# Fitting an antibody to a cupin domain

We begin with an antibody Fv, a heavy and a light variable domain, seated against the strands and loops of a cupin type-2 domain-containing protein. Every structure and binding effect we discuss is inferred by computation, and none has been observed in an experiment.

Here is the target: MSGRYTTNLEMEGVSEGINFGAMMVTVPPGGATDGHSHESAEIWVVDRGTGYVELPNRRMTLRPGTPVEIPARTVHTAFADDAEPLVFLSLWWKRVG

And here is our starting design: VH: EVQLQESGPSLVKPSQTLSLTCSVTGDSVTSTRWSWIRKFPGNKLEYMGYIDTSGGTFYHPSLKSRISITRDTSKNQYYLQLNSVTTEDTATYYCARQSLSYWGQGTSVTVSS VL: DIVLTQSPATLSVTPGDSVSLSCRASQSVDDLLHWYQQKSHESPRLLIKYADARLSGIPSRFSGSGSGTDFTLSINSVETEDFGMYFCQQDKIRLLTFGGGTKLEIK

Here is the predicted structure of the unmutated complex.
């Protein structure tokens, strides 16, 4: 376990035919996730803390108020700064068909 | 509280291998990326590389042929090995946590005949 | 490589003066630019992350600004404890780089 914690969120009112979900992710202070990729794309909305996400060719700052997109099938690793946990909502989806 | 401490020789002869240890307390060497940085005479800082949560590494391109960063999770330590040193490798060597807000105190290494 | 150029190389000031230190990046680093202080025989001390976010415990007389390629560290009313070296550092890419430093010294 790379030190992150996730909680799947139940969704109401999601349109039929959309493969969509949400989870809350916590990365401990100074911690990092393992690098991984998946079929779903994600939008991360930071709740608390700061940090960054590393993609193959760039890094993007993670701060409250600035959502970021993680494209499908893209390796990504999140890093929390040292002062506080990095907590963000991940909204993810897959294309159907 | 996270603390880092470098240890190793202060004098190494040219062509030998420099080996340094970073001992970490207050955190796990697998929790994030852990780095080595050196400061040359004249105040130039150089990022040498890191070891990540899965044991993968990244190295400065100019050092890639002779650098190795490894770890021992049972001792909560990570290591720098720099082969075939020259006087140009004389520097103060630091270990540091990913965000570079926690540094060791540094260890001065002289490469001299 | 992303080259960080700091200017001036040396600032000679009297305690109480206000100063600005410059860091220019060879390409955009967005806000992934950080500032350190290093006094003689000490490890670098992180002052400011993300161009403008002062760390806990850092005096309010330190502030940072800028984005992209041009960044400034400001010290309002320099105190005797502030003399030493100041470095900027980027982590936009995996090969982290540091500026050449600005020495803040007493006039």
């Amino acid at each position: 376990m790379s030190g992150r914690y996730t909680t799947n969120l139940e969704m109401e009112g999601v349109s039929e035919g959309i493969n969509f979900g949400a989870m809350m992710v916590t990365v401990p202070p100074g911690g990092a996730t393992d690098g991984h990729s998946h079929e779903s794309a994600e939008i991360w909305v930071v709740d608390r803390g700061t940090g960054y996400v590393e993609l193959p060719n760039r890094r993007m700052t993670l701060r409250p108020g600035t959502p970021v997109e993680i494209p499908a099938r893209t390796v990504h690793t999140a890093f929390a700064d040292d002062a506080e946990p990095l907590v963000f909502l991940s909204l993810w989806w897959k294309r159907v068909g | 509280e996270v603390q880092l401490q470098e240890s190793g020789p202060s004098l190494v002869k040219p062509s030998q291998t420099l080996s340094l240890t970073c001992s970490v307390t207050g955190d796990s060497v697998t929790s994030t990326r852990w780095s080595w940085i050196r400061k040359f005479p004249g105040n130039k800082l150089e990022y040498m590389g890191y070891i990540d949560t899965s044991g993968g590494t990244f190295y400065h391109p100019s050092l890639k042929s002779r650098i190795s960063i490894t770890r021992d999770t049972s001792k909560n330590q990570y290591y720098l090995q720099l082969n075939s040193v020259t006087t140009e490798d004389t520097a103060t060597y630091y270990c540091a946590r990913q965000s570079l807000s926690y540094w060791g105190q540094g260890t001065s290494v002289t490469v001299s005949s | 490589d992303i080259v960080l150029t700091q200017s001036p190389a040396t600032l000679s000031v009297t305690p109480g003066d206000s100063v600005s230190l410059s860091c220019r990046a060879s390409q955009s680093v967005d806000d992934l630019l950080h500032w350190y202080q290093q006094k003689s025989h000490e490890s670098p001390r992180l002052l400011i992350k993300y161009a403008d976010a002062r760390l806990s415990g850092i005096p309010s007389r330190f502030s940072g600004s800028g984005s992209g390629t041009d960044f400034t560290l400001s010290i309002n009313s320099v105190e005797t404890e502030d003399f030493g070296m100041y470095f900027c550092q980027q982590d936009k890419i995996r090969l982290l780089t540091f500026g050449g430093g600005t020495k803040l010294e007493i006039k």

Numbering runs sequentially along each chain, without an antibody scheme. I label binder residues heavy or light; all others belong to the target.

The heavy chain lies along the loop from Pro29 to Asp34, gathers around Asp82, and reaches Tyr52, Glu54 and Phe79. The light chain covers the stretch from Arg59 to Arg63 and meets Asp81. Each candidate we consider is built on the best design so far and compared with it.

## Candidate 1: light D91Q

Light Asp91, in CDR-L3, hydrogen bonds to Arg59 through its backbone. When D91Q is introduced, the predicted complex is about as tight as before. Glutamine keeps that bond and also leans against Tyr52 and bonds to it. Perhaps this only makes up for removing a negative charge near Arg59. We keep the aspartate.

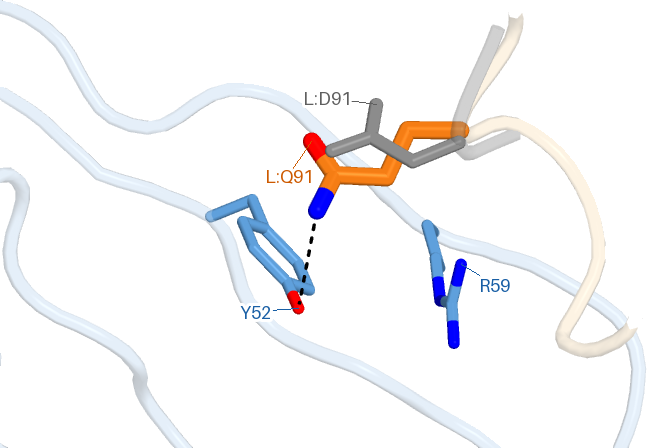
Light D91Q beside target Tyr52 and Arg59, with the old side chain in gray, the new one in orange and target residues in blue. The close-ups each come from a single predicted structure, whose polar contacts are dashed; the description keeps to bonds found in a majority of the models.

## Candidate 2: light I93F

Light Ile93 only grazes Arg59. The I93F replacement leaves predicted affinity essentially intact. The ring merely brushes Asn57 and Arg59, while light Tyr50 loses its bond to the Gly51 backbone. The added bulk seems to find little to rest on, and we pass it over.

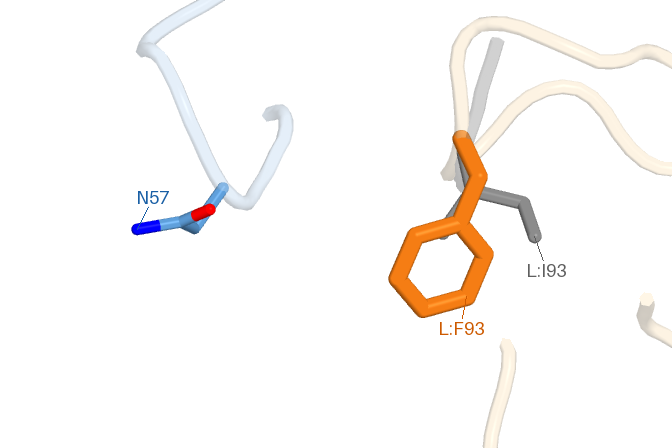
Light I93F near target Asn57.

## Candidate 3: heavy S31R

Heavy Ser31, in CDR-H1, shares a backbone hydrogen bond with Ala32. Should S31R be adopted, we expect the target to be held more tightly. Arginine bonds to the Pro29 backbone and lies against Gly30, which heavy Arg97 releases. A long hydrogen bond donor plausibly suits the exposed backbone of this glycine-rich loop. We carry S31R forward.

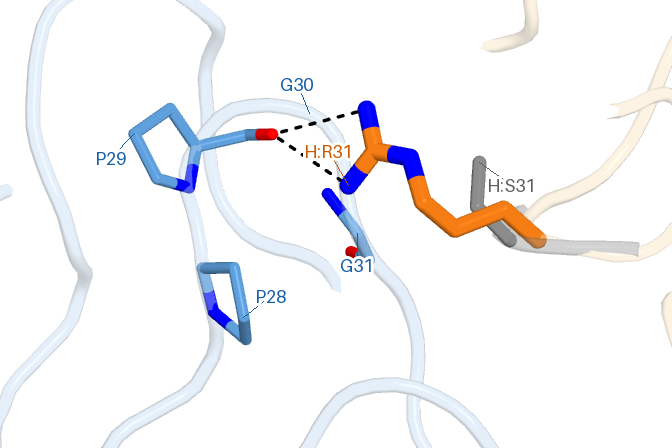
Heavy S31R with target Pro28, Pro29, Gly30 and Gly31.

## Candidate 4: heavy R31I, light L32I and light K49S

Heavy Arg31 holds Pro29 and Gly30, light Leu32 rests against Arg59, and light Lys49, in the framework, forms a salt bridge with Asp81. Together, these replacements render the binder far less potent in predicted binding. The new residues cannot be placed reliably. Losing the polar links at both ends is a plausible cause, but we cannot blame any single replacement, and we keep none.

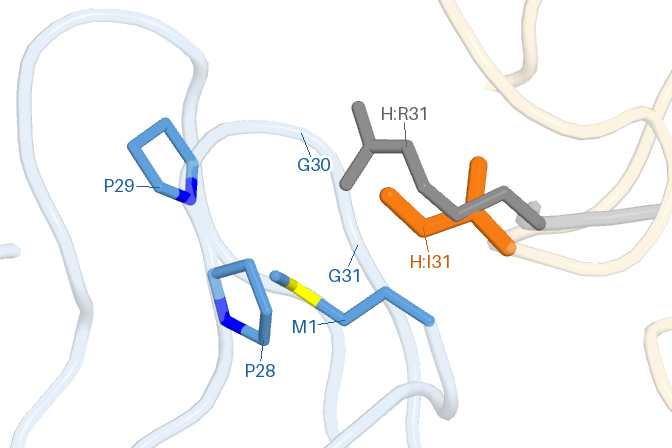
Heavy R31I with target Met1 and Pro28 through Gly31.

## Candidate 5: light R94N

Light Arg94 now forms a salt bridge with Glu54. Variant R94N is predicted to preserve affinity. Asparagine bonds to Arg59 instead, as does the backbone of light Ile93, while light Asp91 loses its salt bridge to that residue. It looks like an even trade, so the arginine stays.

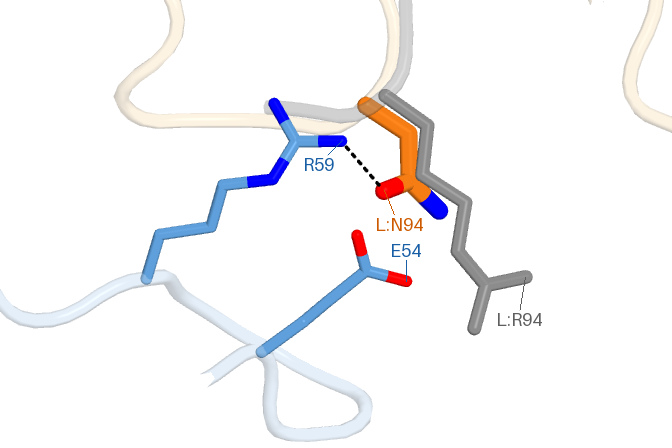
Light R94N with target Glu54 and Arg59.

## Candidate 6: heavy Q98H

Heavy Gln98, in CDR-H3, bonds to Tyr52 and sits against Phe79. With Q98H introduced, the modelled complex is scarcely different in strength. Histidine stays against Phe79 and bonds to the Gly30 backbone instead. Either polar side chain apparently serves, and we retain glutamine.

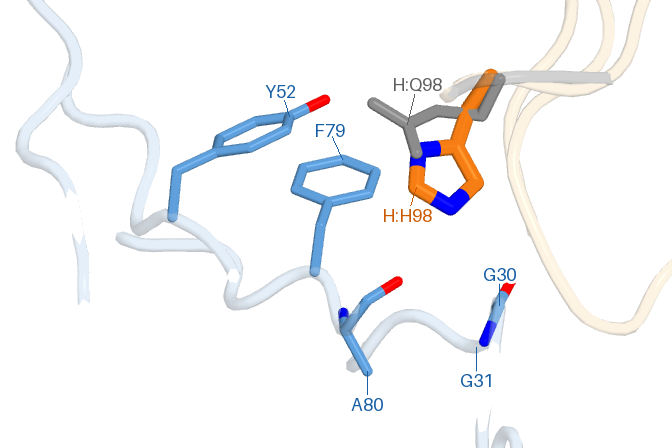
Heavy Q98H among target Gly30, Gly31, Tyr52, Phe79 and Ala80.

## Candidate 7: heavy R97Y

Heavy Arg97 pairs its charge with Asp82. The R97Y replacement compromises predicted affinity. Tyrosine settles against Gly30 and bonds to its backbone, while heavy Arg31 loses its packing there. We have probably surrendered a useful salt bridge for a patch that was already covered. The arginine remains.

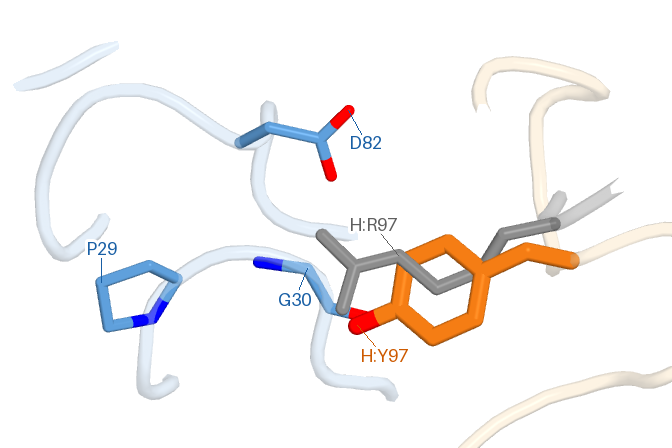
Heavy R97Y with target Pro29, Gly30 and Asp82.

## Candidate 8: heavy T53R

Heavy Thr53, in CDR-H2, hydrogen bonds to Asp34. If we adopt T53R, the target is predicted to be held more tightly. Arginine forms a salt bridge with Asp34, lies along Ala32 and Thr33, and bonds to the Met1 backbone. The benefit may come from reaching more surface as well as from charge. T53R joins the best design so far.

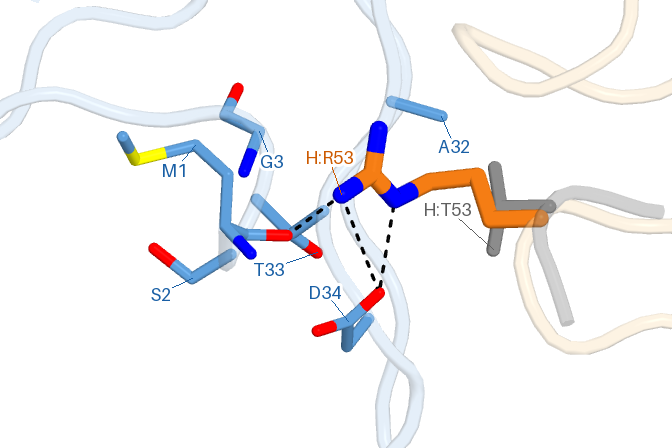
Heavy T53R with target Met1 through Gly3 and Ala32 through Asp34.

## Candidate 9: heavy T32L, light Y50K and light R94I

Heavy Thr32 touches Gly31. Light Tyr50 lies against Thr61 and Asp81, bonding to the latter, and light Arg94 pairs with Glu54. This combination renders the binder much less potent in computed binding, and no dependable arrangement emerges for the new residues. Removing an aromatic contact and a salt bridge while adding bulk near Gly31 may be too much at once. We discard all three.

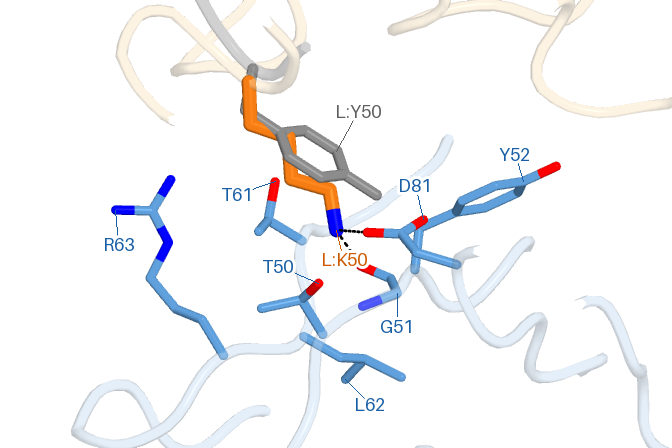
Light Y50K with nearby target residues including Gly51, Thr61, Arg63 and Asp81.

## Candidate 10: light D91Q

In the current design, light Asp91 meets Arg59 with both a backbone bond and a salt bridge. Variant D91Q is again computed to preserve affinity. Glutamine exchanges the salt bridge for packing against Tyr52 and Arg59 and a bond to Tyr52. Among other shifts, light Asp52 pairs with Arg63 and light Lys92 loses its backbone bond to Arg59. These changes seem to cancel, so we leave it aside.

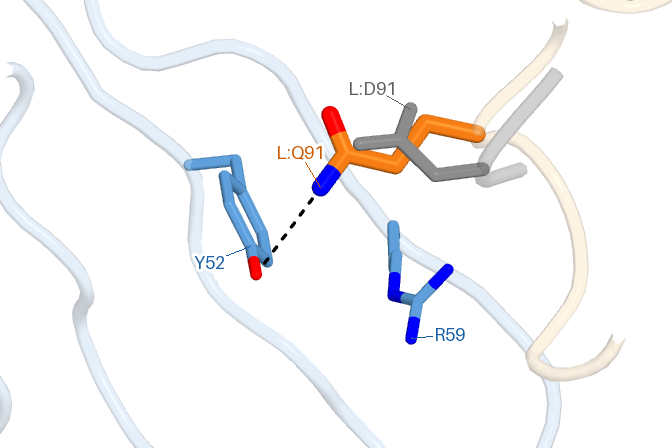
Light D91Q with target Tyr52 and Arg59.

## Candidate 11: light K92Y

Light Lys92 bonds to Arg59, backbone to backbone. When K92Y is introduced, the predicted complex is tighter. The backbone bond survives, and the tyrosine lies against Arg58. Light Asp30 gains a salt bridge to Arg58, although light Asp91 loses its own to Arg59. An aromatic ring is probably a better neighbour for arginine than another positive charge. We keep K92Y.

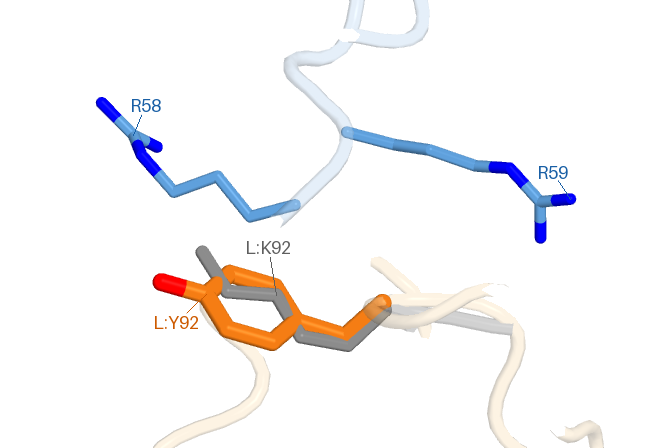
Light K92Y beside target Arg58 and Arg59.

## Candidate 12: heavy F58L, light D91Q and light L95P

Neither heavy Phe58 nor light Leu95 has a lasting contact with the target, while light Asp91 has its backbone bond to Arg59. These replacements compromise predicted affinity. Yet glutamine engages Tyr52 and Arg59 as before, and the light chain gains packing against Gly51, Arg58 and Met60. The contacts do not explain the loss. Since D91Q alone has been neutral, the other replacements may disturb the antibody's own loops. We take none forward.

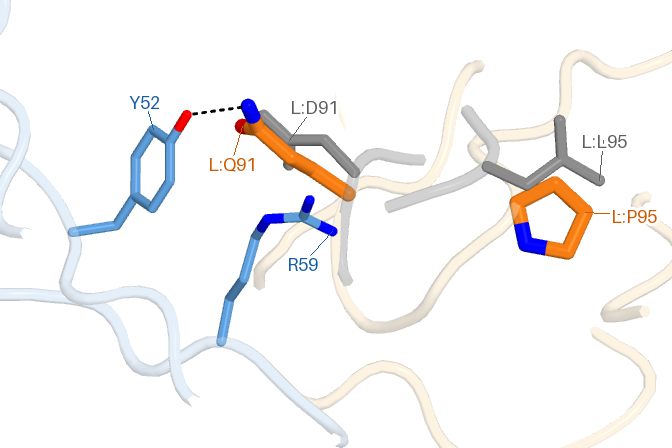
Light D91Q and L95P with target Tyr52 and Arg59.

## Candidate 13: heavy R53I

Heavy Arg53 reaches Met1, touches Ala32 and pairs with Asp34. Should R53I be adopted, we expect the target to be held about equally tightly. Isoleucine gives up those contacts and rests against Arg4. So the salt bridge appears dispensable; what arginine and isoleucine share, and threonine lacks, is contact with the target's N-terminal segment. We stay with arginine.

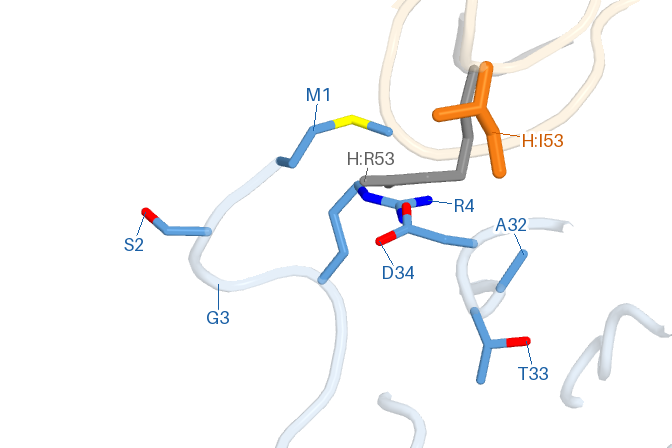
Heavy R53I with target Met1 through Arg4 and Ala32 through Asp34.

## Candidate 14: light A53M, D91Q and R94N

Light Ala53 has no consistent target partner, light Asp91 bonds to Arg59, and light Arg94 pairs with Glu54. This variant is predicted to be affinity-preserving. Methionine reaches Thr50, glutamine engages Tyr52 and Arg59, and asparagine bonds to Arg59. Those gains may be offset by the lost salt bridges, from light Arg94 to Glu54 and light Asp31 to Arg63. The best design so far stands.

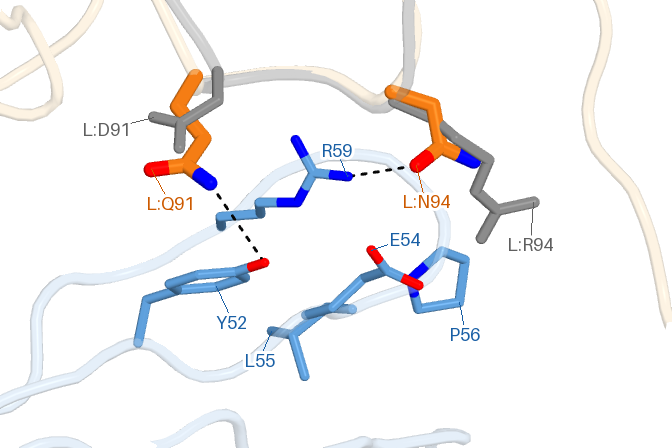
Light D91Q and R94N with target residues including Tyr52, Glu54 and Arg59.

## Candidate 15: heavy R31S, light Y92K and light I93T

Heavy Arg31 bonds to the backbone of Pro29 and Gly30. Light Tyr92 covers Arg58, and both it and light Ile93 bond to Arg59 through their backbones. When these replacements are introduced, the modelled complex is far weaker. All three new residues only skim the target, and light Asp30 loses Arg58. Undoing two earlier gains probably explains much of this, though I93T is not tested alone. We drop the set.

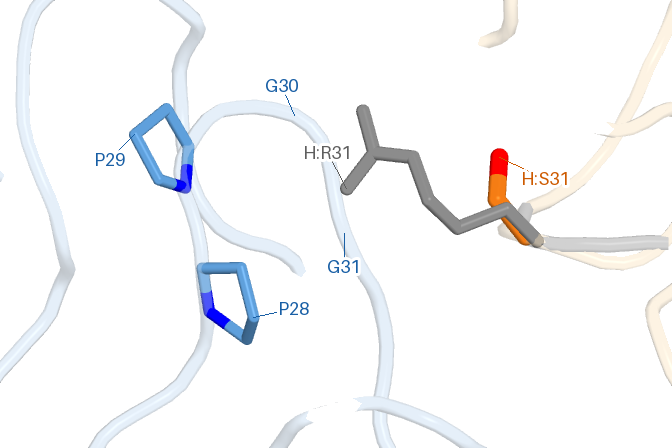
Heavy R31S with target Pro28 through Gly31.

## Candidate 16: heavy R33Q

Heavy Arg33 pairs with Glu54 and lies against Phe79, but also sits near the positive charge of Arg59. The R33Q replacement spares predicted affinity. Glutamine keeps the Phe79 contact, and heavy Tyr50 picks up a hydrogen bond to Glu54. Losing an attraction and a repulsion together may balance out. We retain arginine.

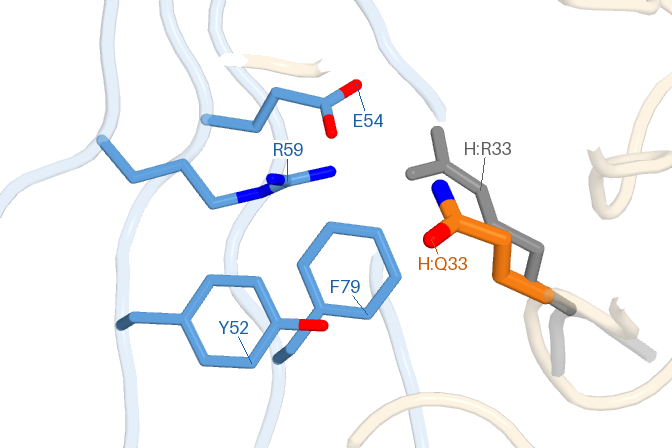
Heavy R33Q among target Tyr52, Glu54, Arg59 and Phe79.

## Candidate 17: heavy S54N, light D91Q and light L96D

Heavy Ser54 now has no persistent target contact, light Asp91 bonds to Arg59 through its backbone, and light Leu96 just grazes that arginine. Should all three replacements be adopted, the target is predicted to be held more tightly. Light Asp96 forms a salt bridge with Arg59, light Gln91 keeps the backbone bond, and heavy Asn54 finds no regular partner. Elsewhere, heavy Thr32 takes over from heavy Arg31 in bonding to Gly30. The new charge pair is the likeliest explanation, but no candidate isolates it. We carry all three forward.

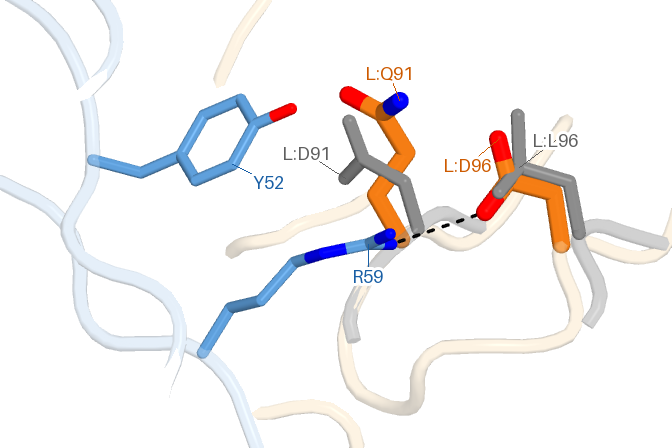
Light D91Q and L96D with target Tyr52 and Arg59.

## Candidate 18: light L32W

Light Leu32, in CDR-L1, nestles against Arg59 and Met60. L32W renders the binder far less potent in predicted binding. Tryptophan extends the contact to Tyr52 and Thr61, but light Asp30 loses its salt bridge to Arg58, light Asp31 its bond to Thr61, and light Lys49 its packing against Asp81. The large ring probably pushes its neighbours off their partners. We keep leucine.

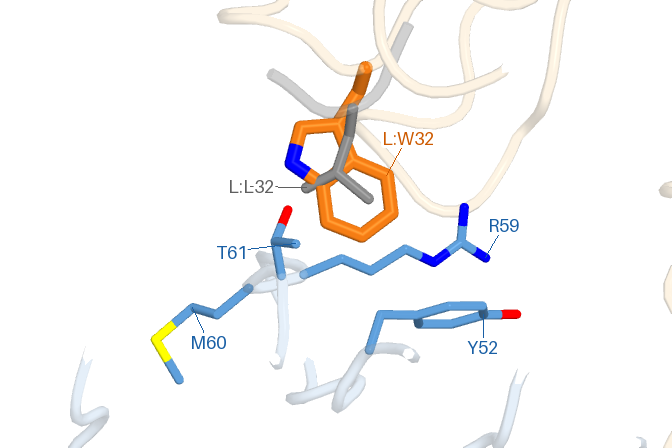
Light L32W with target Tyr52, Arg59, Met60 and Thr61.

## What this target wants from a binder

The best design overall is candidate 17, carrying heavy S31R, T53R and S54N with light D91Q, K92Y and L96D. It is predicted to bind far better than our starting design, and its interface is modelled with confidence.

Here is its sequence: VH: EVQLQESGPSLVKPSQTLSLTCSVTGDSVTRTRWSWIRKFPGNKLEYMGYIDRNGGTFYHPSLKSRISITRDTSKNQYYLQLNSVTTEDTATYYCARQSLSYWGQGTSVTVSS VL: DIVLTQSPATLSVTPGDSVSLSCRASQSVDDLLHWYQQKSHESPRLLIKYADARLSGIPSRFSGSGSGTDFTLSINSVETEDFGMYFCQQQYIRLDTFGGGTKLEIK

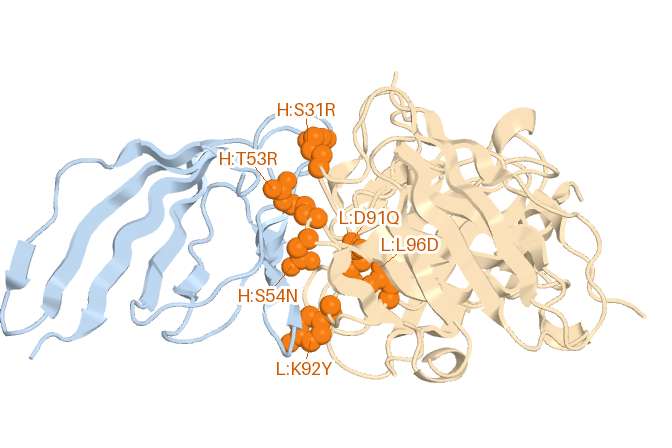
The whole final complex, with the target in pale blue, the binder in pale orange and side chains that differ from the start as orange spheres.

On the heavy chain, the predictions favor reach. They prefer arginine at position 31 for the backbone around Pro29, and arginine or isoleucine at 53 for the target's N-terminal segment. Heavy Arg97 is worth keeping opposite Asp82, alongside heavy Ser99, Ser101 and Tyr102. Heavy positions 33 and 98 accept polar alternatives that still cover Phe79.

On the light chain, they favor complementing the target's arginines: tyrosine at 92 against Arg58, aspartates at 30 and 31 facing Arg58 and Arg63, and probably aspartate at 96 facing Arg59. Light position 32 suits the moderate bulk of leucine. Light Lys49 and Tyr50 look worth preserving around Asp81, although they are only ever replaced in combinations.

The predictions argue against crowding light position 32, removing the charge at heavy 97, or stripping several polar contacts together. Extra contacts alone, like those of glutamine at light 91, bring no clear predicted gain. The favored side chain suits its patch of the target and leaves its neighbours room to hold theirs.